# A two-helix minibinder on an HNH nuclease domain protein

The starting design was a 64-residue minibinder whose two helices lay against a largely helical face of its target, an HNH nuclease domain-containing protein from Shewanella.

Target sequence: MGNFYHDLNALMSLEESERERLIQARIGQGKFRQDVIKVWGGEICAVTLTPIKEMLVASHIKAWRSCETTNERLDGANGVLLCAHIDRLFDQHLITFKRVGNEYRLKLSDKLDRALLKQLGIVEGDALATGKLKTDDISRFERYLEHHQNIFDQLNIEG

Starting design: SEEENERIMEEYAPKIQKTIDESNEEIEAILEAGGTDEQVEAVRKSGAKTALALLRAMMEVMAQ

This is the structural model for those sequences.
């Protein structure tokens, strides 16, 4: 069965208001991408600055399933536009971004081979291109990022 | 029965998916035309309402 059949069974087990919210999230996918582009001030990768839009994914910072409300799920500040290979690592919490002064710099899991990632244009310490985010958007972005950082730390920091 | 529920889902799932797909197509058209966030939100809510009504109808048939 397709992906929607799985969603359909899950939806039947939920309360009516939650069903409506999840269905609305499915309908908002194109809007989310456009709102992410608006928040970040361009259709470019936030790390590499690559403008090849066909390679770019509007990546959720606080994962869609972890969001408590539909507003969080569709908030453009809860997204970042990334090249597909960077998106894959970010979504798996194998990379995150940590604040250093006024910048947000790429942090890699110790599980990753840094030399191999460098060949793919992924270098620890690279800054996110946050220069065009407005004050209100950066505040929400930081809260979503803190959630992502916490998961990264839980999964990748030696206990 | 599980067979009957699967048959009912096979009837309704495409209708629900079509509603979602049509709403997303309409939203993309609005955005391409330079439309407003309010226009997009209206389509999102209307599409969700229709899809939810279809889900409720499916569940009602399953309960019979």
């Amino acid at each position: 069965m397709g992906n929607f059949y799985h969603d359909l069974n899950a939806l039947m087990s939920l309360e009516e208001s939650e069903r409506e919210r999840l269905i609305q999230a499915r309908i908002g996918q194109g809007k989310f991408r456009q709102d992410v582009i608006k928040v970040w001030g361009g259709e470019i990768c936030a790390v590499t600055l690559t403008p090849i839009k066909e390679m770019l994914v509007a990546s959720h910072i606080k994962a869609w399933r972890s969001c408590e409300t539909t507003n969080e799920r569709l908030d453009g500040a809860n997204g970042v536009l990334l090249c597909a290979h960077i998106d894959r690592l970010f979504d798996q919490h194998l990379i995150t971004f940590k604040r250093v002064g006024n910048e947000y710099r790429l942090k890699l899991s110790d599980k990753l081979d840094r030399a191999l990632l460098k060949q793919l244009g992924i270098v620890e310490g690279d800054a996110l291109a946050t220069g065009k985010l407005k004050t209100d958007d950066i505040s929400r972005f930081e809260r979503y990022l803190e959630h992502h950082q916490n998961i990264f730390d839980q999964l990748n920091i030696e206990g | 029965s599980e067979e009957e529920n699967e048959r009912i889902m096979e009837e309704y799932a495409p209708k629900i998916q079509k509603t979602i797909d049509e709403s997303n197509e309409e939203i993309e058209a609005i955005l391409e035309a330079g439309g407003t966030d309010e226009q997009v939100e209206a389509v999102r809510k209307s599409g969700a309402k229709t899809a939810l009504a279809l889900l409720r109808a499916m569940m009602e048939v399953m309960a019979q």

On helix 1, the binder's Met9, Ala13, Ile16 and Ile20 covered target Phe4, Tyr5, Leu8 and Ile27. Helix 2 ran past target Gln24, Ile23 and Arg19 to Met12. All the structures and outcomes here were computed, and none was measured. Each round mutated the parent sequence, the best design up to that point.

## Around target Gln24 and Ile27

Round 1 put aspartate in place of Ser23, tryptophan in place of Ile27, glutamine in place of Arg44 and methionine in place of Leu55. Predicted affinity was lower. Ser23 and Arg44 had rested against target Ile27, and Leu55 against target Arg19. The variant could not be placed reliably, leaving the cause unclear.

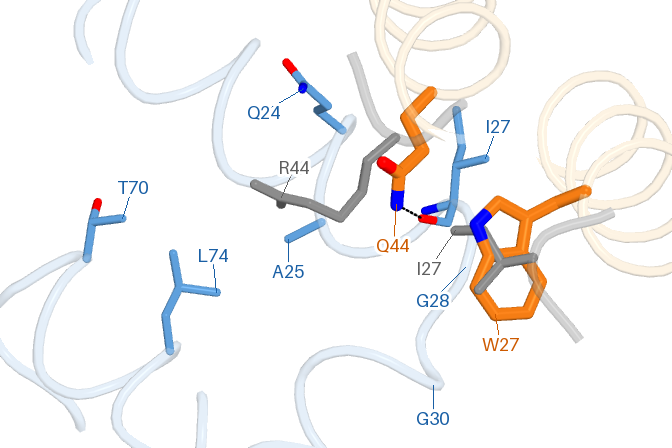
Glutamine for Arg44 and tryptophan for Ile27 near target Gln24 and Ile27, with old side chains gray, new ones orange and target residues blue. The close-ups each come from a single predicted structure, whose polar contacts are dashed; some don't hold up in repeat predictions, and the text doesn't count them.

Round 2 tried isoleucine in place of Arg44, on helix 2, and predicted affinity rose. Arginine had touched target Gln24 and Ile27 and hydrogen-bonded to the Gln24 backbone. Isoleucine kept only the packing against Gln24, so perhaps a compact hydrophobe cost less to bury than a flexible, charged chain. This became the parent sequence.

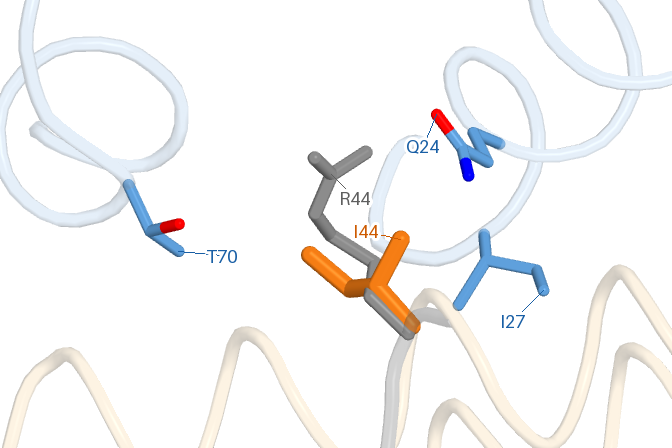
Isoleucine for Arg44 beside target Gln24, Ile27 and Thr70, with the old binder overlaid on the new pose.

## Near target Lys31 and Thr70

In round 3, glutamate in place of Val40 and glutamine in place of Glu41 were disfavored by the calculation. Valine had only grazed target Thr70 and Leu74, whereas the new glutamate formed a salt bridge with target Lys31. Position 41, however, lost its hydrogen bond and packing with Thr70, which may have outweighed that gain.

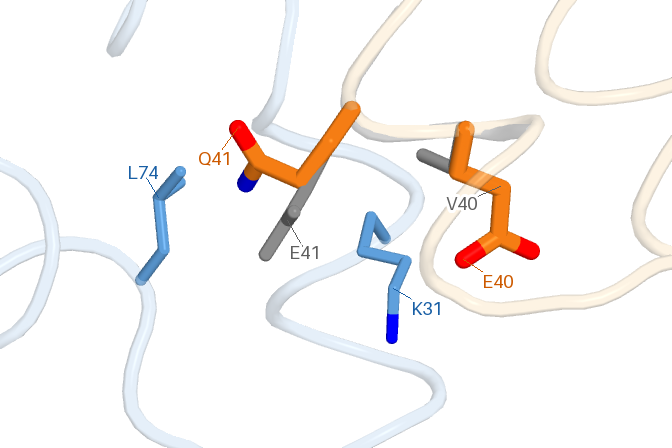
Glutamate for Val40 and glutamine for Glu41 near target Lys31 and Leu74, with the old binder overlaid.

Round 4 brought phenylalanine in place of Glu28, isoleucine in place of Leu31, glutamate in place of Asp37 and leucine in place of Val40. The calculation favored the set, and it was carried forward. On helix 1, Phe28 lay against target Lys31 and Gln34, and position 31 still touched Lys31. On helix 2, Glu37 hydrogen-bonded to target Asn71 and the Thr70 backbone, which aspartate had only brushed, while Leu40 remained peripheral. Both the ring and the longer acid plausibly helped.

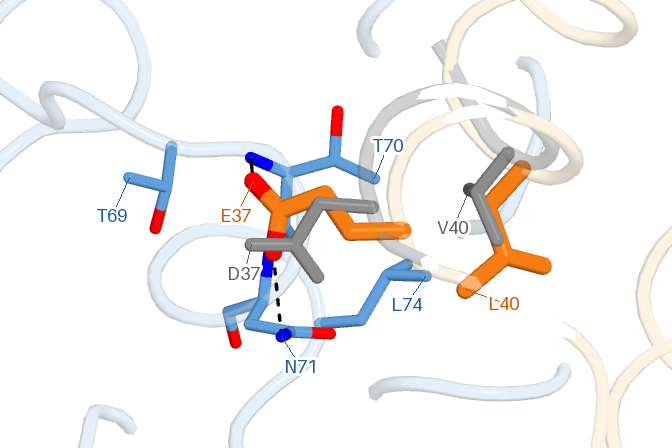
Glutamate for Asp37 and leucine for Val40 beside target Thr70, Asn71 and Leu74.

## Along helix 1

With alanine in place of Met9 and serine in place of Gln17, round 5 left predicted affinity essentially unchanged. Position 9 nearly let go of target Tyr5 and Leu8, while Ser17 settled against target Phe4 and the binder's Met58 reached target Leu8. The parent sequence stayed.

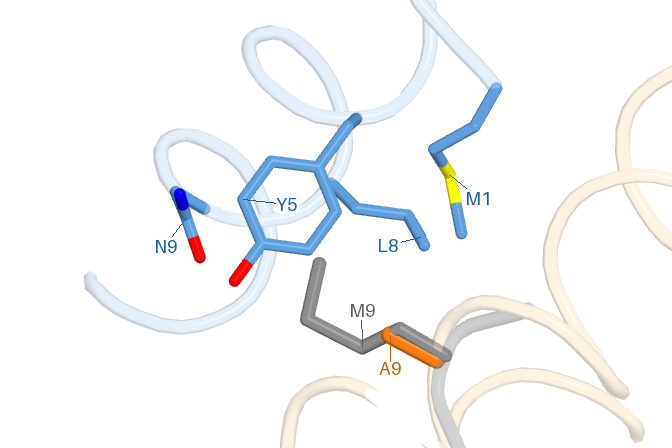
Alanine for Met9 near target Tyr5 and Leu8.

Round 6 put proline in place of Asn24 and lysine in place of Ala29, and predicted affinity was far lower. Asn24 had touched target Ile27 and hydrogen-bonded to the target's Gly28 backbone; Ala29 had no lasting contact. No dependable pose emerged. Proline, which lacks an amide hydrogen, may have distorted the helix.

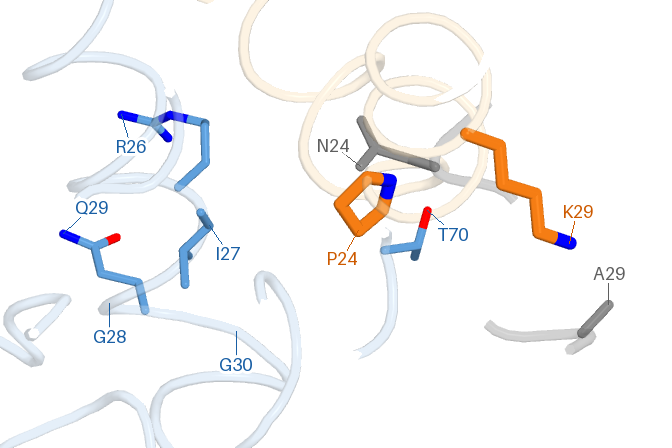
Proline for Asn24 and lysine for Ala29 near target Ile27 and Gly28.

Round 7 tested alanine in place of Met9 alone, and the calculation was indifferent. Alanine still met target Tyr5 but no longer Leu8, suggesting that methionine's reach added little. Met9 was retained.

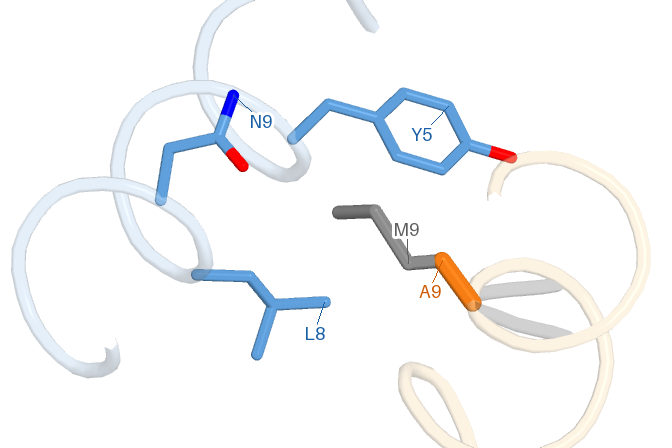
Alanine for Met9 beside target Tyr5, Leu8 and Asn9.

## Across both helices

Predicted affinity fell in round 8, with valine in place of Ile16 and aspartate in place of Glu37. Valine still touched target Phe4, and aspartate still hydrogen-bonded to target Thr70 and Asn71. Elsewhere, the binder's Ala13 left Phe4 and Met59 left target Arg19, although Leu40 gained packing. These mixed changes offered no clear explanation.

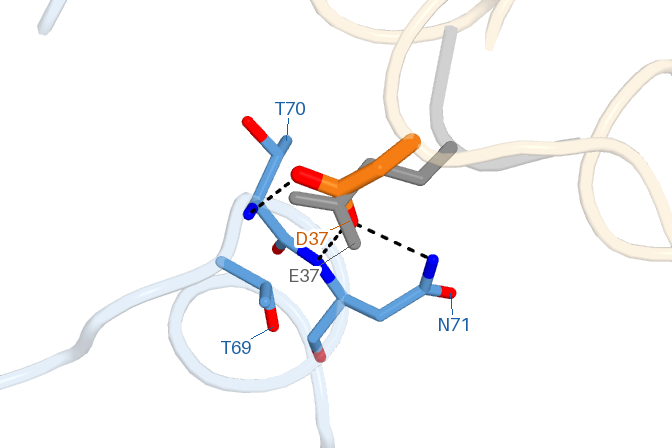
Aspartate for Glu37 at target Thr69, Thr70 and Asn71.

Round 9 combined phenylalanine in place of Gln17, tyrosine in place of Phe28, valine in place of Ile44 and leucine in place of Arg56. Predicted affinity was about the same, so none was kept. Phe17 spread over target Phe4, Asp7 and Leu8, Tyr28 hydrogen-bonded to target Gln34 and the Lys31 backbone, and Val44 stayed on target Gln24. Those gains may have been offset by losing Arg56's salt bridge with target Glu16 and Ile16's contact with Phe4.

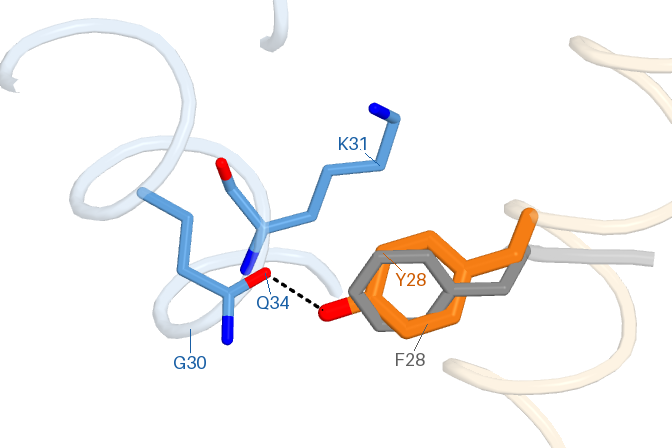
Tyrosine for Phe28 beside target Gly30, Lys31 and Gln34.

The calculation disfavored round 10, leucine in place of Ala48 with glutamine in place of Arg56. Leucine added target Glu20 to alanine's contacts with target Ile23 and Gln24, but the binder's Ala51 came off Ile23, possibly through crowding. Neutral glutamine also gave up the salt bridge with target Glu16.

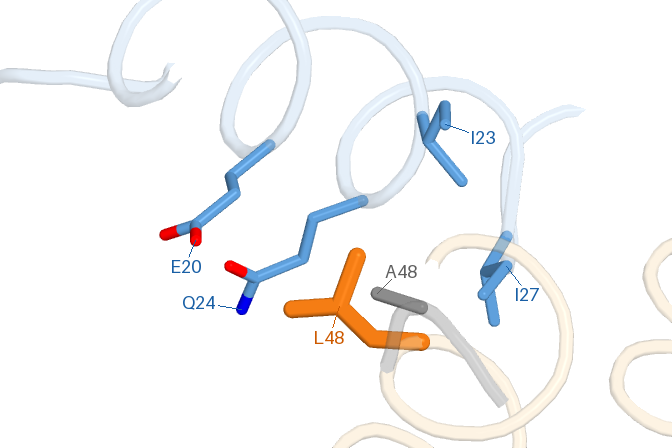
Leucine for Ala48 among target Glu20, Ile23 and Gln24.

Round 11 introduced serine in place of Asn24 and glutamate in place of Met59. Predicted affinity was much higher, and this became the parent sequence. Serine hydrogen-bonded to the backbone of target Ile27, where asparagine had used Gly28. Glu59 traded packing on target Met12 and Arg19 for a salt bridge with Arg19. The binder's Ile20 also reached target Ile23, and Ile44 reached target Trp64. A closer fit and complementary charge could both have contributed.

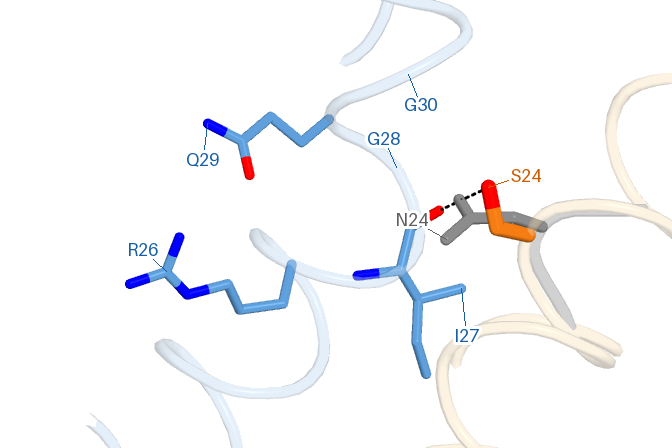
Serine for Asn24 beside target Ile27 and Gly28.

## Helix 2 and its neighbors

Round 12 placed arginine in place of Glu37, tryptophan in place of Leu55, methionine in place of Glu59 and phenylalanine in place of Met62. It was strongly disfavored by the calculation, which found no convincing pose. The mutations removed the acids that had bonded to target Thr70, Asn71 and Arg19, and put bulky rings where flexible chains had met target Arg19 and Met12.

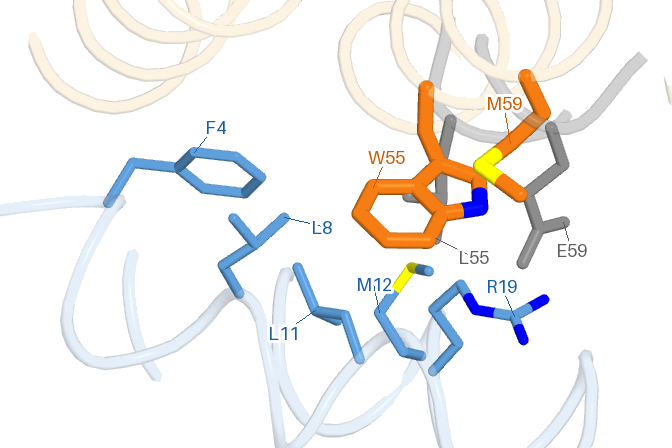
Tryptophan for Leu55 and methionine for Glu59 near target Met12 and Arg19.

In round 13, tryptophan in place of Leu40 lowered predicted affinity sharply. Leucine had only skimmed target Thr70 and Leu74. Tryptophan pressed against target Lys31 and Leu74, but the binder's Glu37 lost its hydrogen bonds to the Thr70 and Asn71 backbone. The large ring seemed to displace a more valuable neighbor.

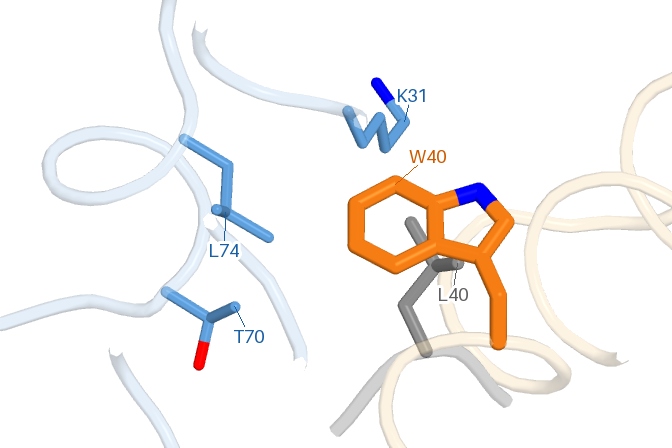
Tryptophan for Leu40 among target Lys31, Thr70 and Leu74.

## Target Phe4, Arg19 and Ile23

Round 14 used tyrosine in place of Glu10, glutamate in place of Ile16, leucine in place of Gln17 and isoleucine in place of Glu59. Predicted affinity dropped steeply. Glu10 had touched target Tyr5, and Ile16 and Gln17 target Phe4. The new pose was uncertain, but a charge facing Phe4 and the loss of the acid at target Arg19 were plausible costs.

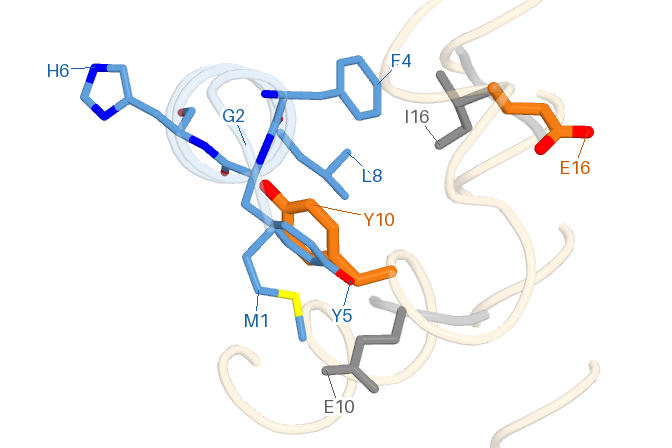
Glutamate for Ile16 and tyrosine for Glu10 near target Phe4 and Tyr5, with the variant laid onto the earlier pose.

Methionine in place of Ala51, in round 15, was heavily disfavored by the calculation. Alanine had sat against target Ile23, and methionine extended to target Ile27 as well. The binder's Ile20 lost both of those partners, and Ser24 lost its hydrogen bond. The longer side chain on helix 2 apparently took space that helix 1 needed.

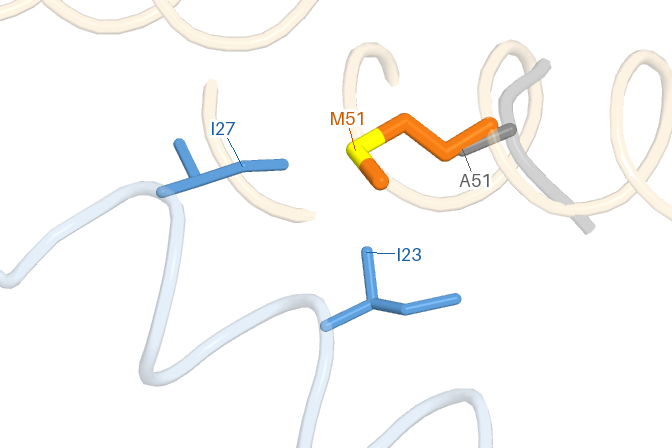
Methionine for Ala51 against target Ile23 and Ile27.

Round 16 had arginine in place of Glu10, serine in place of Ala13, asparagine in place of Ile16 and arginine in place of Glu59. Predicted affinity was far lower, with no reliable placement. Polar groups replaced the nonpolar cover on target Phe4 and Tyr5, and a positive charge replaced target Arg19's acidic partner, so both poor burial and repulsion were possible.

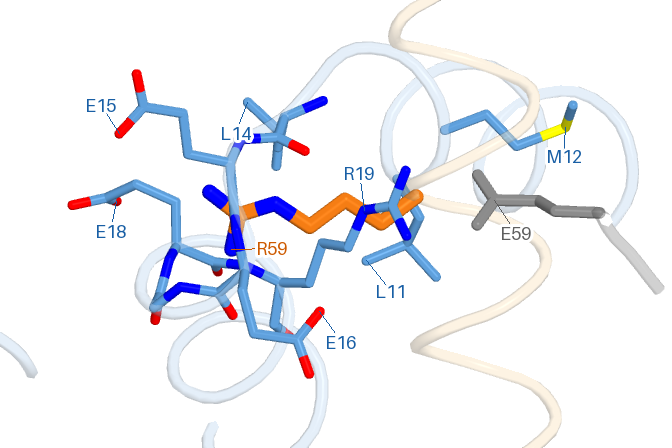
Arginine for Glu59 near target Met12 and Arg19, with the variant laid onto the earlier pose.

## The two ends of helix 2

Round 17 put isoleucine in place of Glu37, alanine in place of Arg56, leucine in place of Glu59 and arginine in place of Met62. The calculation strongly disfavored it, and the pose was unresolved. The new side chains could not reproduce the hydrogen bonds to target Thr70 and Asn71 or the salt bridges to target Glu16 and Arg19. A charge also replaced the methionine facing target Met12.

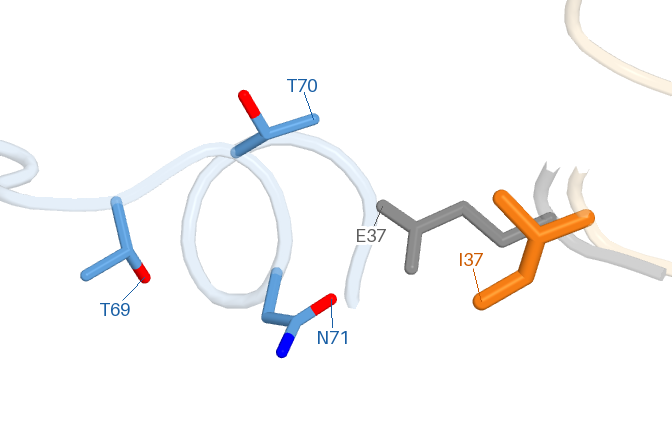
Isoleucine for Glu37 near target Thr69, Thr70 and Asn71.

## What the predictions favor

The best design came from round 11 and carried Ser24, Phe28, Ile31, Glu37, Leu40, Ile44 and Glu59. Its interface was modelled with confidence, and its predicted affinity was far above that of the starting design.

Final design: SEEENERIMEEYAPKIQKTIDESSEEIFAIIEAGGTEEQLEAVIKSGAKTALALLRAMEEVMAQ

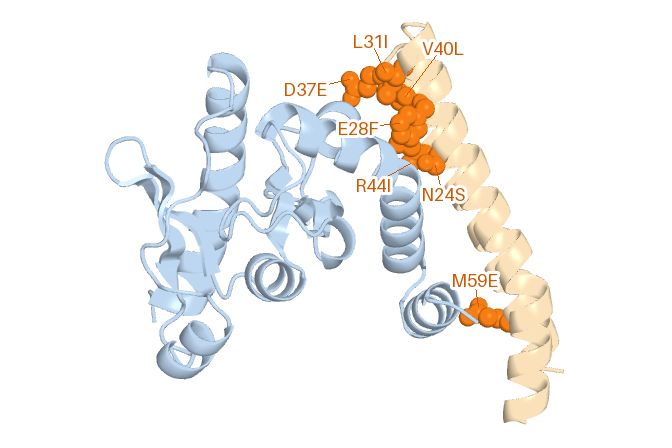
The final complex, with the target pale blue, the binder pale orange and side chains that differ from the start as orange spheres.

The predictions favored a snug nonpolar center, with binder Ala13 and Ile16 on target Phe4, Ile20 and Ala51 on target Ile23, and a compact hydrophobe at binder position 44 beside target Gln24. Around it, they favored an aromatic at position 28 against target Lys31, serine at 24 bonding to the target backbone, and glutamates at 37 and 59 facing target Thr70, Asn71 and Arg19. These peripheral preferences came from grouped mutations, so individual credit remained uncertain.

Position 9 tolerated a smaller side chain. The clearest things to avoid were methionine at 51 and tryptophan at 40, which each gained contacts at their neighbors' expense. Less directly, the predictions argued against proline at 24, polar residues at 16 and giving up the acid at 59.